An aspartate on one of the target's helices was the most distinctive residue of this site, a negative charge right beside a patch of leucine, valine and cysteine side chains. The target was a DUF4116 domain-containing protein from Clostridioides difficile, possibly just one domain of it, and the binder was a nanobody. All structures here were modelled, and each effect on binding was a computed judgment of the interface, with nothing measured.

Target sequence: MKWDEVNFTKEQINNLYLEAVKQNGLALRYVKKQTEEICLESVRNNGLALEYIKEQTPKLCLEAVRQNGLALNYSQYKTEEICLEAVKQNGLALRYVKKQTDEICLEAVKQNPQALEFVY

Starting nanobody: QVQLQESGGGLVQAGGSLRLSCAASGSVFNIKFMGWYRQAPGKQREFVAISIGSLGYEAGSVKGRFTISRDNAKNTVYLQMNSLEPEDTAVYYCNVKLRGVSYWGQGTQVTVSA

Backbone model:
Amino acid sequence: MKWDEVNFTKEQINNLYLEAVKQNGLALRYVKKQTEEICLESVRNNGLALEYIKEQTPKLCLEAVRQNGLALNYSQYKTEEICLEAVKQNGLALRYVKKQTDEICLEAVKQNPQALEFVY
Amino acid sequence: QVQLQESGGGLVQAGGSLRLSCAASGSVFNIKFMGWYRQAPGKQREFVAISIGSLGYEAGSVKGRFTISRDNAKNTVYLQMNSLEPEDTAVYYCNVKLRGVSYWGQGTQVTVSA
């Protein structure tokens, strides 16, 4: 029997998970009930936690790539906005962009000229 | 295949200006990516500027002094170089990327004397 199920309310358990993901966003992988608030704090701490989000949304993907552009690799939503924010954070995220528009390519190269290697 | 012809290099005094040109010919249709790199003696080749479609970007080291532009009808990219400094002395190479393949020019020497 988990100590938190015996001695804590659901609100208290949620607050413990919030503090855990604020300290380490990857702790999300151990969170059973992933509320939007917990997911959001998780990716704000570490964008790569996006990999562990069970139900991704465009908002969560956007926040994840703003923290770490390489989180685009795990994003279920690769809209132009999300791809742009990813390459602005890390131009090498261009390797994970499927539809390369001129603007996305330019922003990637502005961030990191080595991103030109991934232009297609 | 794509052939690149650079021109416009030369010797200039510090503070002067040069305009480089690079004309692409051969199997060239709707070239999207055209740019400039340079290599100074004893250094690695470095990025200078790129034109992507109608957009352009110049490296931070030359921003405000160099401007890239292009003439799509002639498949030609230009690099306007103002306020030249001795540190800009290098061989300048034109680069075109078409369908995932990079093509390089032979290079044109730019020498900036004090």
């Amino acid at each position: 029997m988990k100590w938190d199920e015996v001695n804590f309310t659901k609100e208290q358990i949620n607050n413990l998970y919030l503090e855990a993901v604020k300290q380490n966003g990857l702790a999300l992988r151990y969170v059973k009930k992933q509320t939007e608030e917990i997911c959001l704090e998780s990716v704000r701490n570490n964008g790569l936690a996006l990999e562990y989000i069970k139900e991704q949304t465009p908002k969560l993907c956007l926040e994840a790539v703003r923290q770490n552009g390489l989180a685009l690799n795990y994003s279920q939503y690769k809209t132009e906005e999300i791809c742009l924010e990813a390459v602005k954070q890390n131009g090498l995220a261009l390797r994970y962009v499927k539809k390369q528009t001129d603007e996305i390519c330019l922003e990637a190269v502005k961030q990191n000229p080595q991103a030109l290697e991934f232009v297609y | 295949q794509v052939q690149l012809q650079e021109s416009g290099g030369g010797l200039v005094q510090a503070g002067g200006s040069l305009r480089l040109s690079c004309a692409a010919s051969g199997s060239v249709f709707n070239i999207k990516f055209m740019g400039w790199y340079r290599q100074a003696p004893g250094k690695q080749r470095e990025f200078v500027a790129i034109s992507i479609g109608s957009l352009g970007y110049e490296a931070g080291s030359v921003k405000g002094r160099f401007t890239i532009s292009r003439d799509n009808a002639k498949n030609t990219v230009y690099l306007q170089m103002n306020s030249l400094e001795p540190e800009d002395t290098a061989v300048y190479y034109c680069n075109v990327k078409l369908r995932g393949v990079s093509y390089w020019g032979q290079g044109t020497q730019v020498t900036v004397s004090a």

Numbering runs sequentially along each chain, with no antibody scheme. The aspartate was target D102, and the greasy patch comprised C105, L106, V109, P113 and L116 on helices and V119 in a loop. The nanobody met this surface with K32 and F33 in CDR1, F47 in the framework, I50, I52, L55 and Y57 in CDR2, and K97 in CDR3. Each round was built on and compared with the best design so far, which I call the template. Substitutions always refer to the binder.

The first round made I52A/L55I in CDR2. I52 had rested against target D102, C105 and L106, and L55 against D102 and L106. The predicted effect on binding was detrimental. The model could no longer place the binder with confidence, so there were no new contacts to read. Trimming I52 to a methyl group may have emptied part of the interface, but the two substitutions could not be separated.

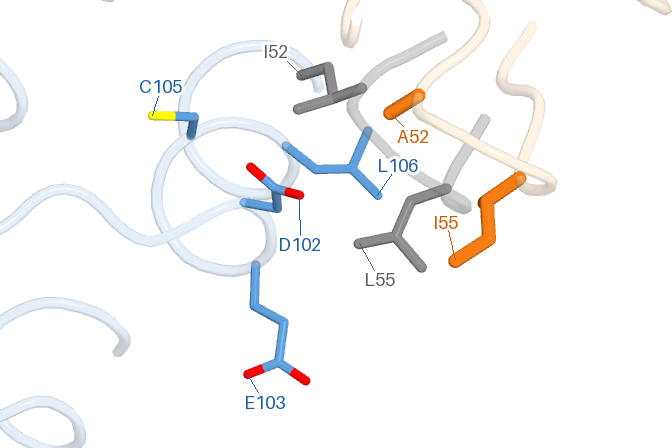
I52A/L55I near target D102, E103, C105 and L106, with old side chains in gray, new ones in orange and target residues in blue. Here and below, any dashes link polar atoms that lie close in one sampled model; the text goes by what most predictions agree on, which may be fewer bonds.

Next came I52Q alone, replacing the same contacts with D102, C105 and L106. The modelled binder underperformed the template, again without a dependable pose. A polar amide probably made a poor partner for the target's cysteine and leucine.

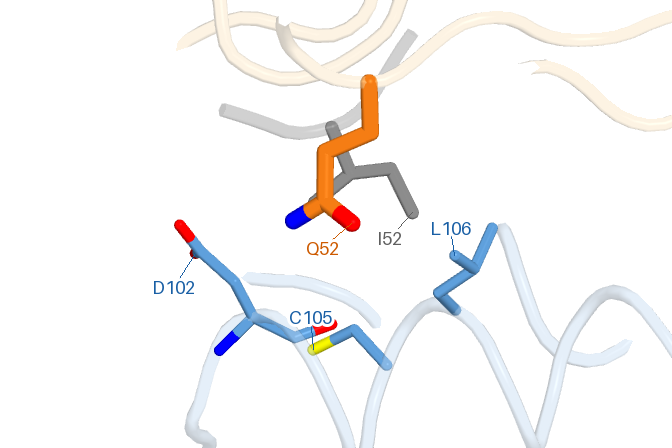
I52Q with target D102, C105 and L106.

G53I changed the neighboring glycine, which had only grazed target D102. Compared with the template, it was predicted to reduce affinity, and the binder's position was uncertain. Isoleucine may have crowded the aspartate or denied the loop a backbone shape that glycine allows.

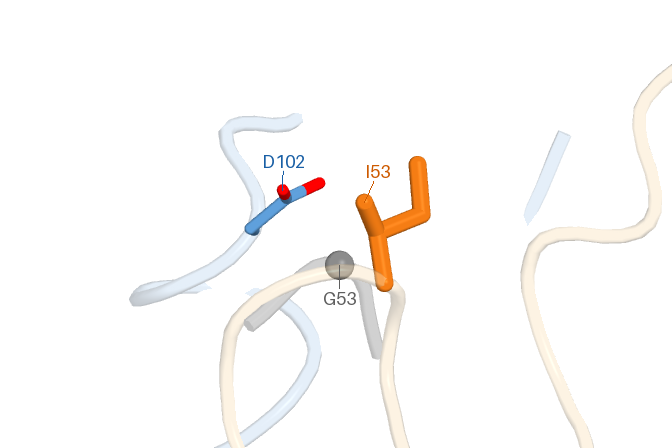
G53I beside target D102.

L55S put a small polar residue where leucine had leaned on target D102 and L106. The substitution was neutral with respect to predicted affinity, and the template stayed unchanged. Serine merely brushed L106, which suggested that the leucine's packing had contributed little.

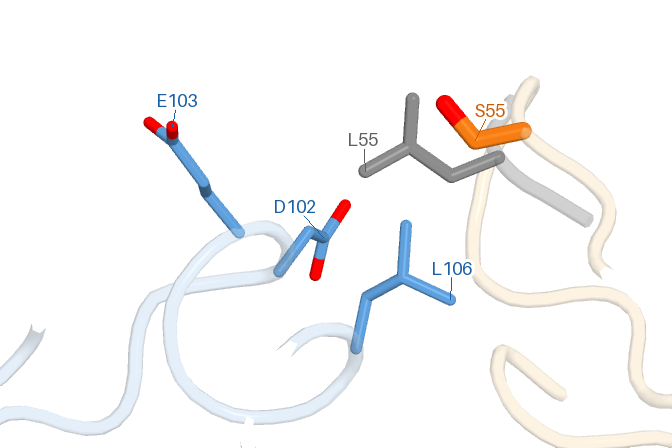
L55S with target D102, E103 and L106.

The following round combined K32R/G56T. K32 had lain against target D102 and formed a salt bridge with it, while G56 had just skimmed L106. Predicted binding was higher, and this became the template. R32 kept the packing and salt bridge and added hydrogen bonds to the backbone of target Q100, T101 and Y120. T56 still only skimmed L106. Elsewhere, binder L55 picked up target E103 and binder F47 lost V109. Arginine's broad guanidinium group can serve several acceptors at once, making it the likelier source of the gain, though this round did not isolate it.

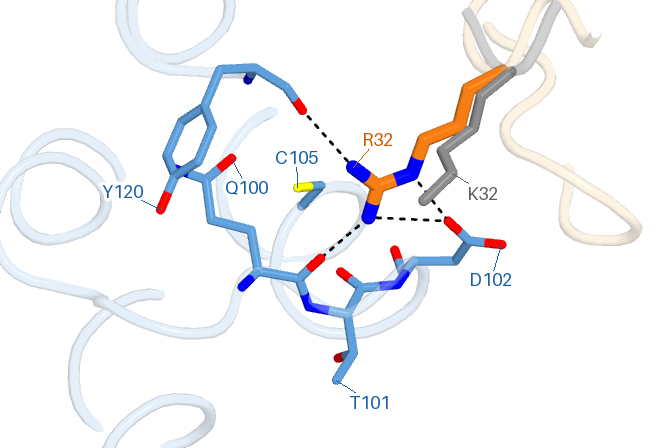
K32R with target Q100, T101, D102, C105 and Y120.

Y57Q/G100V altered CDR2 and CDR3 together. In the new template, Y57 lay against target K110, and binder G100 made glancing contact with V119 and Y120. The computed effect on binding was unfavorable. Q57 touched both L106 and K110, while V100 stayed as marginal as the glycine. A flat ring may have suited the lysine's hydrocarbon stem better, or valine may have strained CDR3.

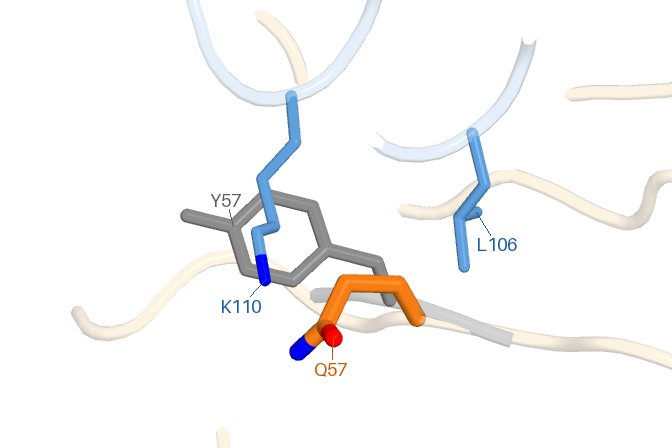
Y57Q with target L106 and K110.

Y57L/G100A revisited that tyrosine on K110 and that glycine near V119 and Y120. In the prediction, the binder fell short of the template. L57 packed against L106 and K110, and A100 settled onto Y120, so the contacts did not explain the decline. Both pairs had removed an aromatic ring and a flexible glycine, and either loss could have mattered.

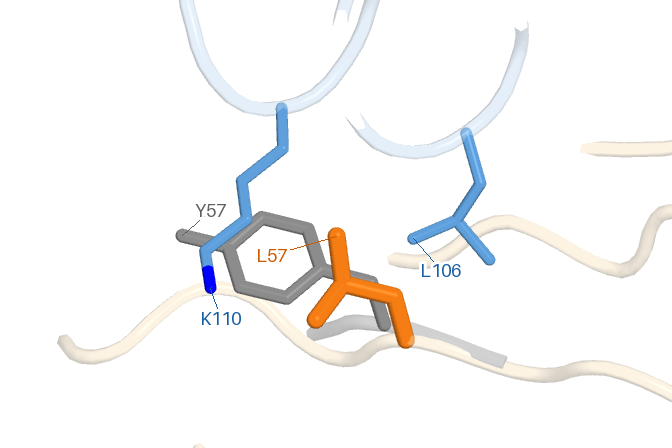
Y57L with target L106 and K110.

F33L/I52F moved an aromatic ring from CDR1 to CDR2. F33 had been sitting on target L116 and V119, and I52 on D102, C105 and L106. The pair was predicted to reduce affinity relative to the template. L33 retained the phenylalanine's partners, and F52 retained the isoleucine's while also reaching V119. With alanine and glutamine also appearing in weaker designs, position 52 seemed to need isoleucine's particular size and shape, although L33 could have been responsible here.

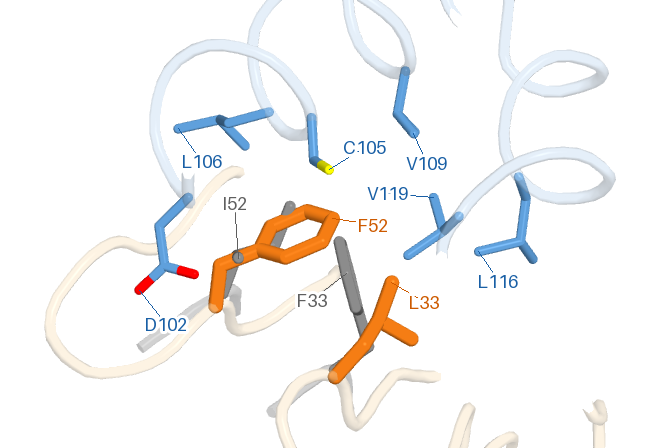
F33L/I52F with target D102, C105, L106, V109, L116 and V119.

R99G removed a CDR3 arginine that had no consistent contact with the target. The substitution left predicted affinity about the same and was not kept. Glycine made no lasting contact either, so the side chain was apparently dispensable in this template.

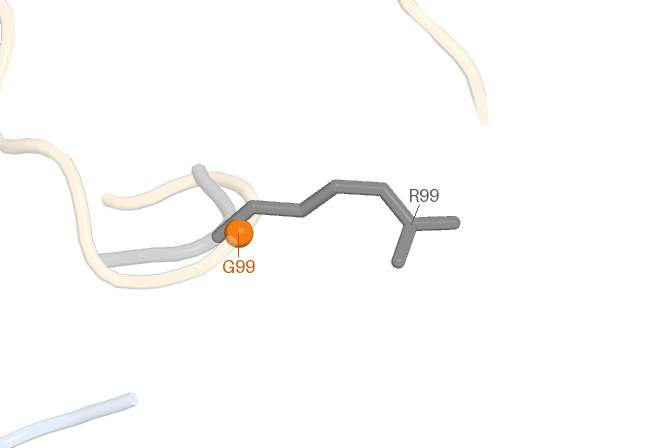
R99G, with no target residue close enough to be drawn.

T56A shortened the threonine that had arrived with R32 and lightly touched target L106. Modelled binding held steady, and T56 stayed. Alanine lost even that light contact at no evident cost, supporting the idea that arginine had driven the earlier gain.

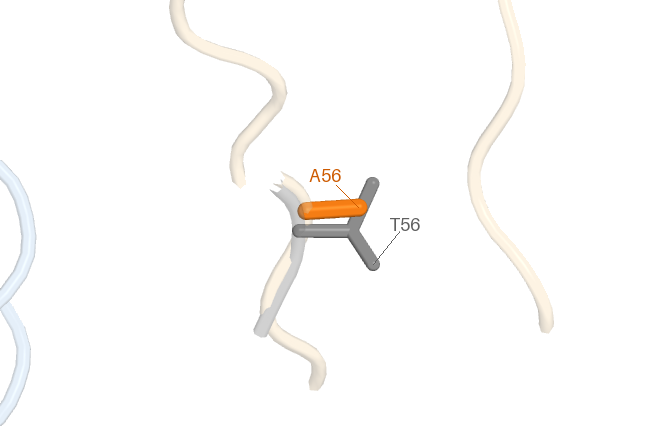
T56A, with no target residue near enough to show.

R32T replaced the arginine that paired with target D102 and bonded to the backbone of Q100, T101 and Y120. The predicted effect on binding was detrimental. Threonine held none of these contacts, presumably being too short to reach and having no charge to offer D102. This single substitution showed how much the template relied on position 32.

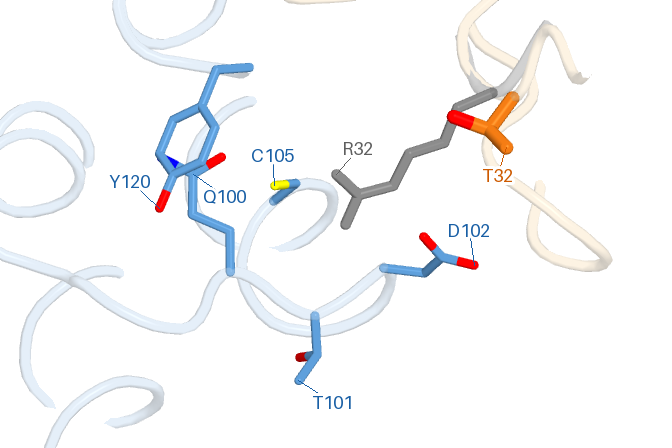
R32T with target Q100, T101, D102, C105 and Y120.

I50T changed a CDR2 residue that by now only brushed target L106 and V109. The modelled binder outperformed the template and replaced it. T50 barely reached V109, but binder F47 regained its packing on that valine, while binder K97 lost its hydrogen bonds to the backbone of E117 and V119. The smaller side chain may have let the framework settle closer to the target, although this mixed exchange of contacts did not fully explain the improvement.

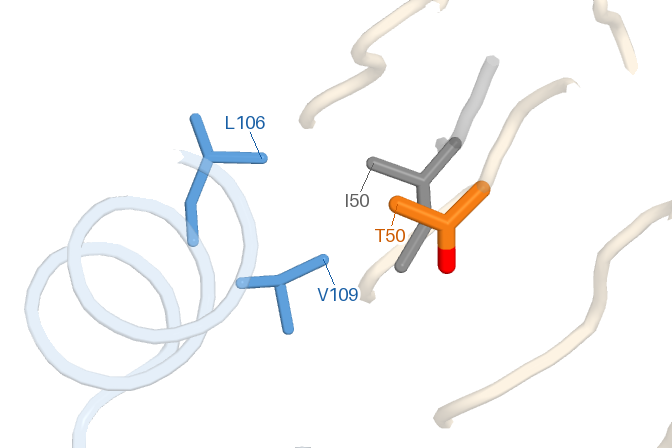
I50T with target L106 and V109.

K97Y swapped the CDR3 lysine, now resting on target L116 and V119, for an aromatic residue. It was predicted to preserve the template's affinity and was not carried forward. Y97 packed against the same residues and hydrogen-bonded to their backbone. Binder R32 gained V119, and F33 gained L106 and V109, but F47 lost V109 and P113, and I52 lost C105. The gains and losses plausibly cancelled.

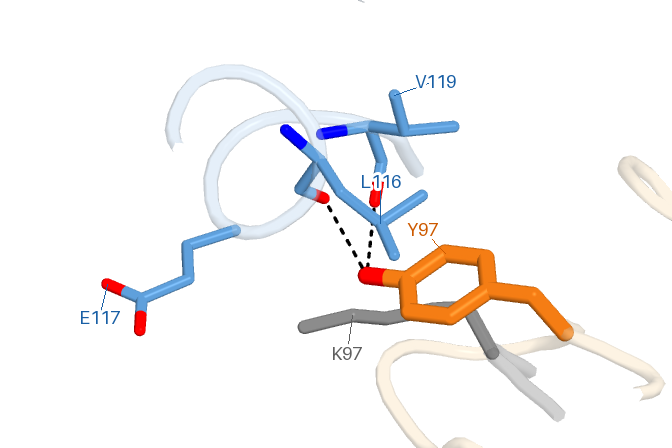
K97Y with target L116, E117 and V119.

S54N changed a CDR2 serine with no regular partner on the target. The substitution was computed to be neutral for affinity, so serine remained. Asparagine found no partner either, as expected for a position outside the contact surface.

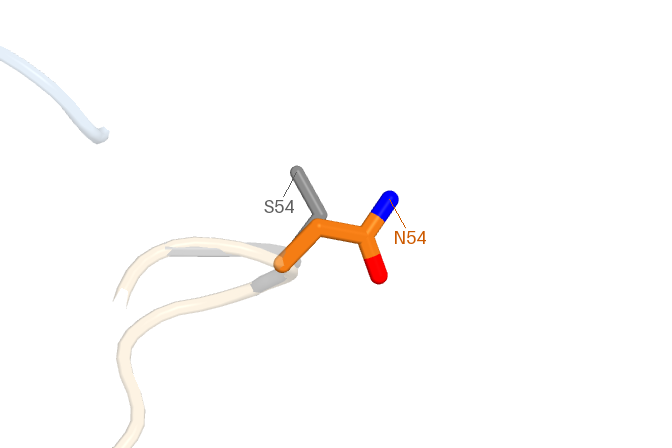
S54N, with no target residue within drawing range.

F33I/Y57N replaced two aromatic residues, F33 now on target C105 and V119, and Y57 on K110. Predicted binding was much lower. I33 packed against L116 and V119, N57 still touched K110, and binder K97 recovered its hydrogen bond to the E117 backbone. Those contacts did not account for so large a drop. Every design lacking Y57 had fared worse, which cast suspicion on its loss, but the branched isoleucine may also have fitted badly.

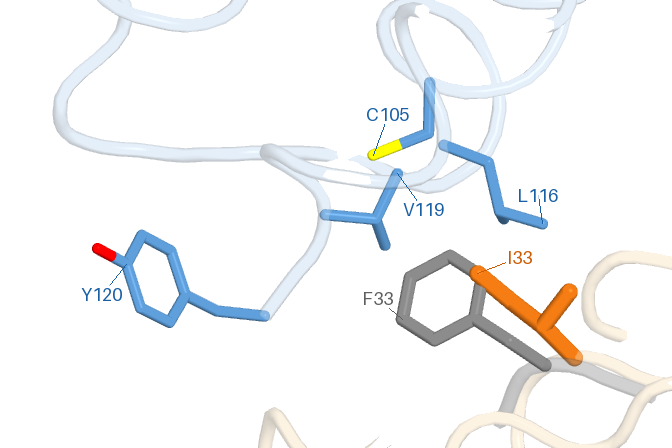
F33I with target C105, L116, V119 and Y120.

F33A, on its own, cut the ring that lay on target C105 and V119 down to a methyl group. The predicted effect on binding was favorable, and the design became the template. A33 hardly touched L116, but binder R32 now packed on V119, framework Y37 reached L116, and K97 hydrogen-bonded to the E117 backbone. Removing bulk probably let these neighbors close in on the target. Leucine and isoleucine may have been too large to allow that, though each had been tried only alongside another substitution.

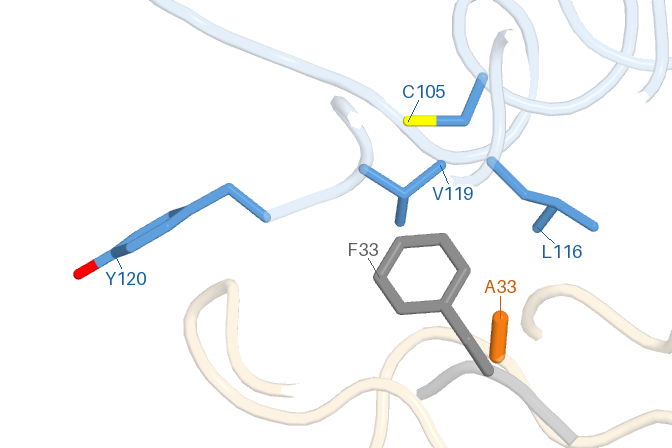
F33A with target C105, L116, V119 and Y120.

That design was the best overall, carrying K32R/F33A/I50T/G56T. It was predicted to bind far better than the starting nanobody, with a confidently modelled interface.

Final nanobody: QVQLQESGGGLVQAGGSLRLSCAASGSVFNIRAMGWYRQAPGKQREFVATSIGSLTYEAGSVKGRFTISRDNAKNTVYLQMNSLEPEDTAVYYCNVKLRGVSYWGQGTQVTVSA

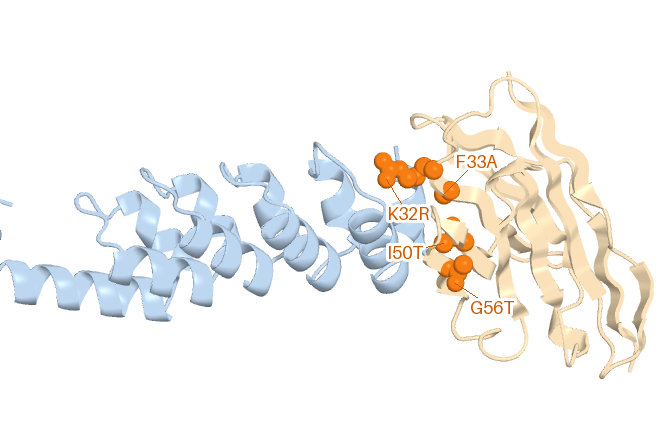
The whole final complex, with the target in pale blue, the binder in pale orange and side chains that differ from the start as orange spheres.

Against this target, the predictions favored a long, positively charged side chain at binder position 32, where arginine paired with D102 and, in the final model, bonded to the backbone of Q100 and Y120. They favored isoleucine at 52 against D102, C105 and L106, and small residues at 33 and 50, apparently leaving room for framework F47 to cover V109, P113 and L116 and for Y37 to reach L116. Keeping tyrosine at 57 against K110 looked prudent, though it was never changed alone.

Position 97 accepted lysine or tyrosine by the target's L116 to V119 stretch. Positions 54, 55, 56 and 99 tolerated the substitutions tried, even though L55 and R99 both touched the target in the final model. The changes the predictions argued against were a short, uncharged residue at 32, a polar one at 52 and a bulky one in place of G53, and, less certainly, resizing I52, using a mid-sized aliphatic residue at 33 or replacing binder G100.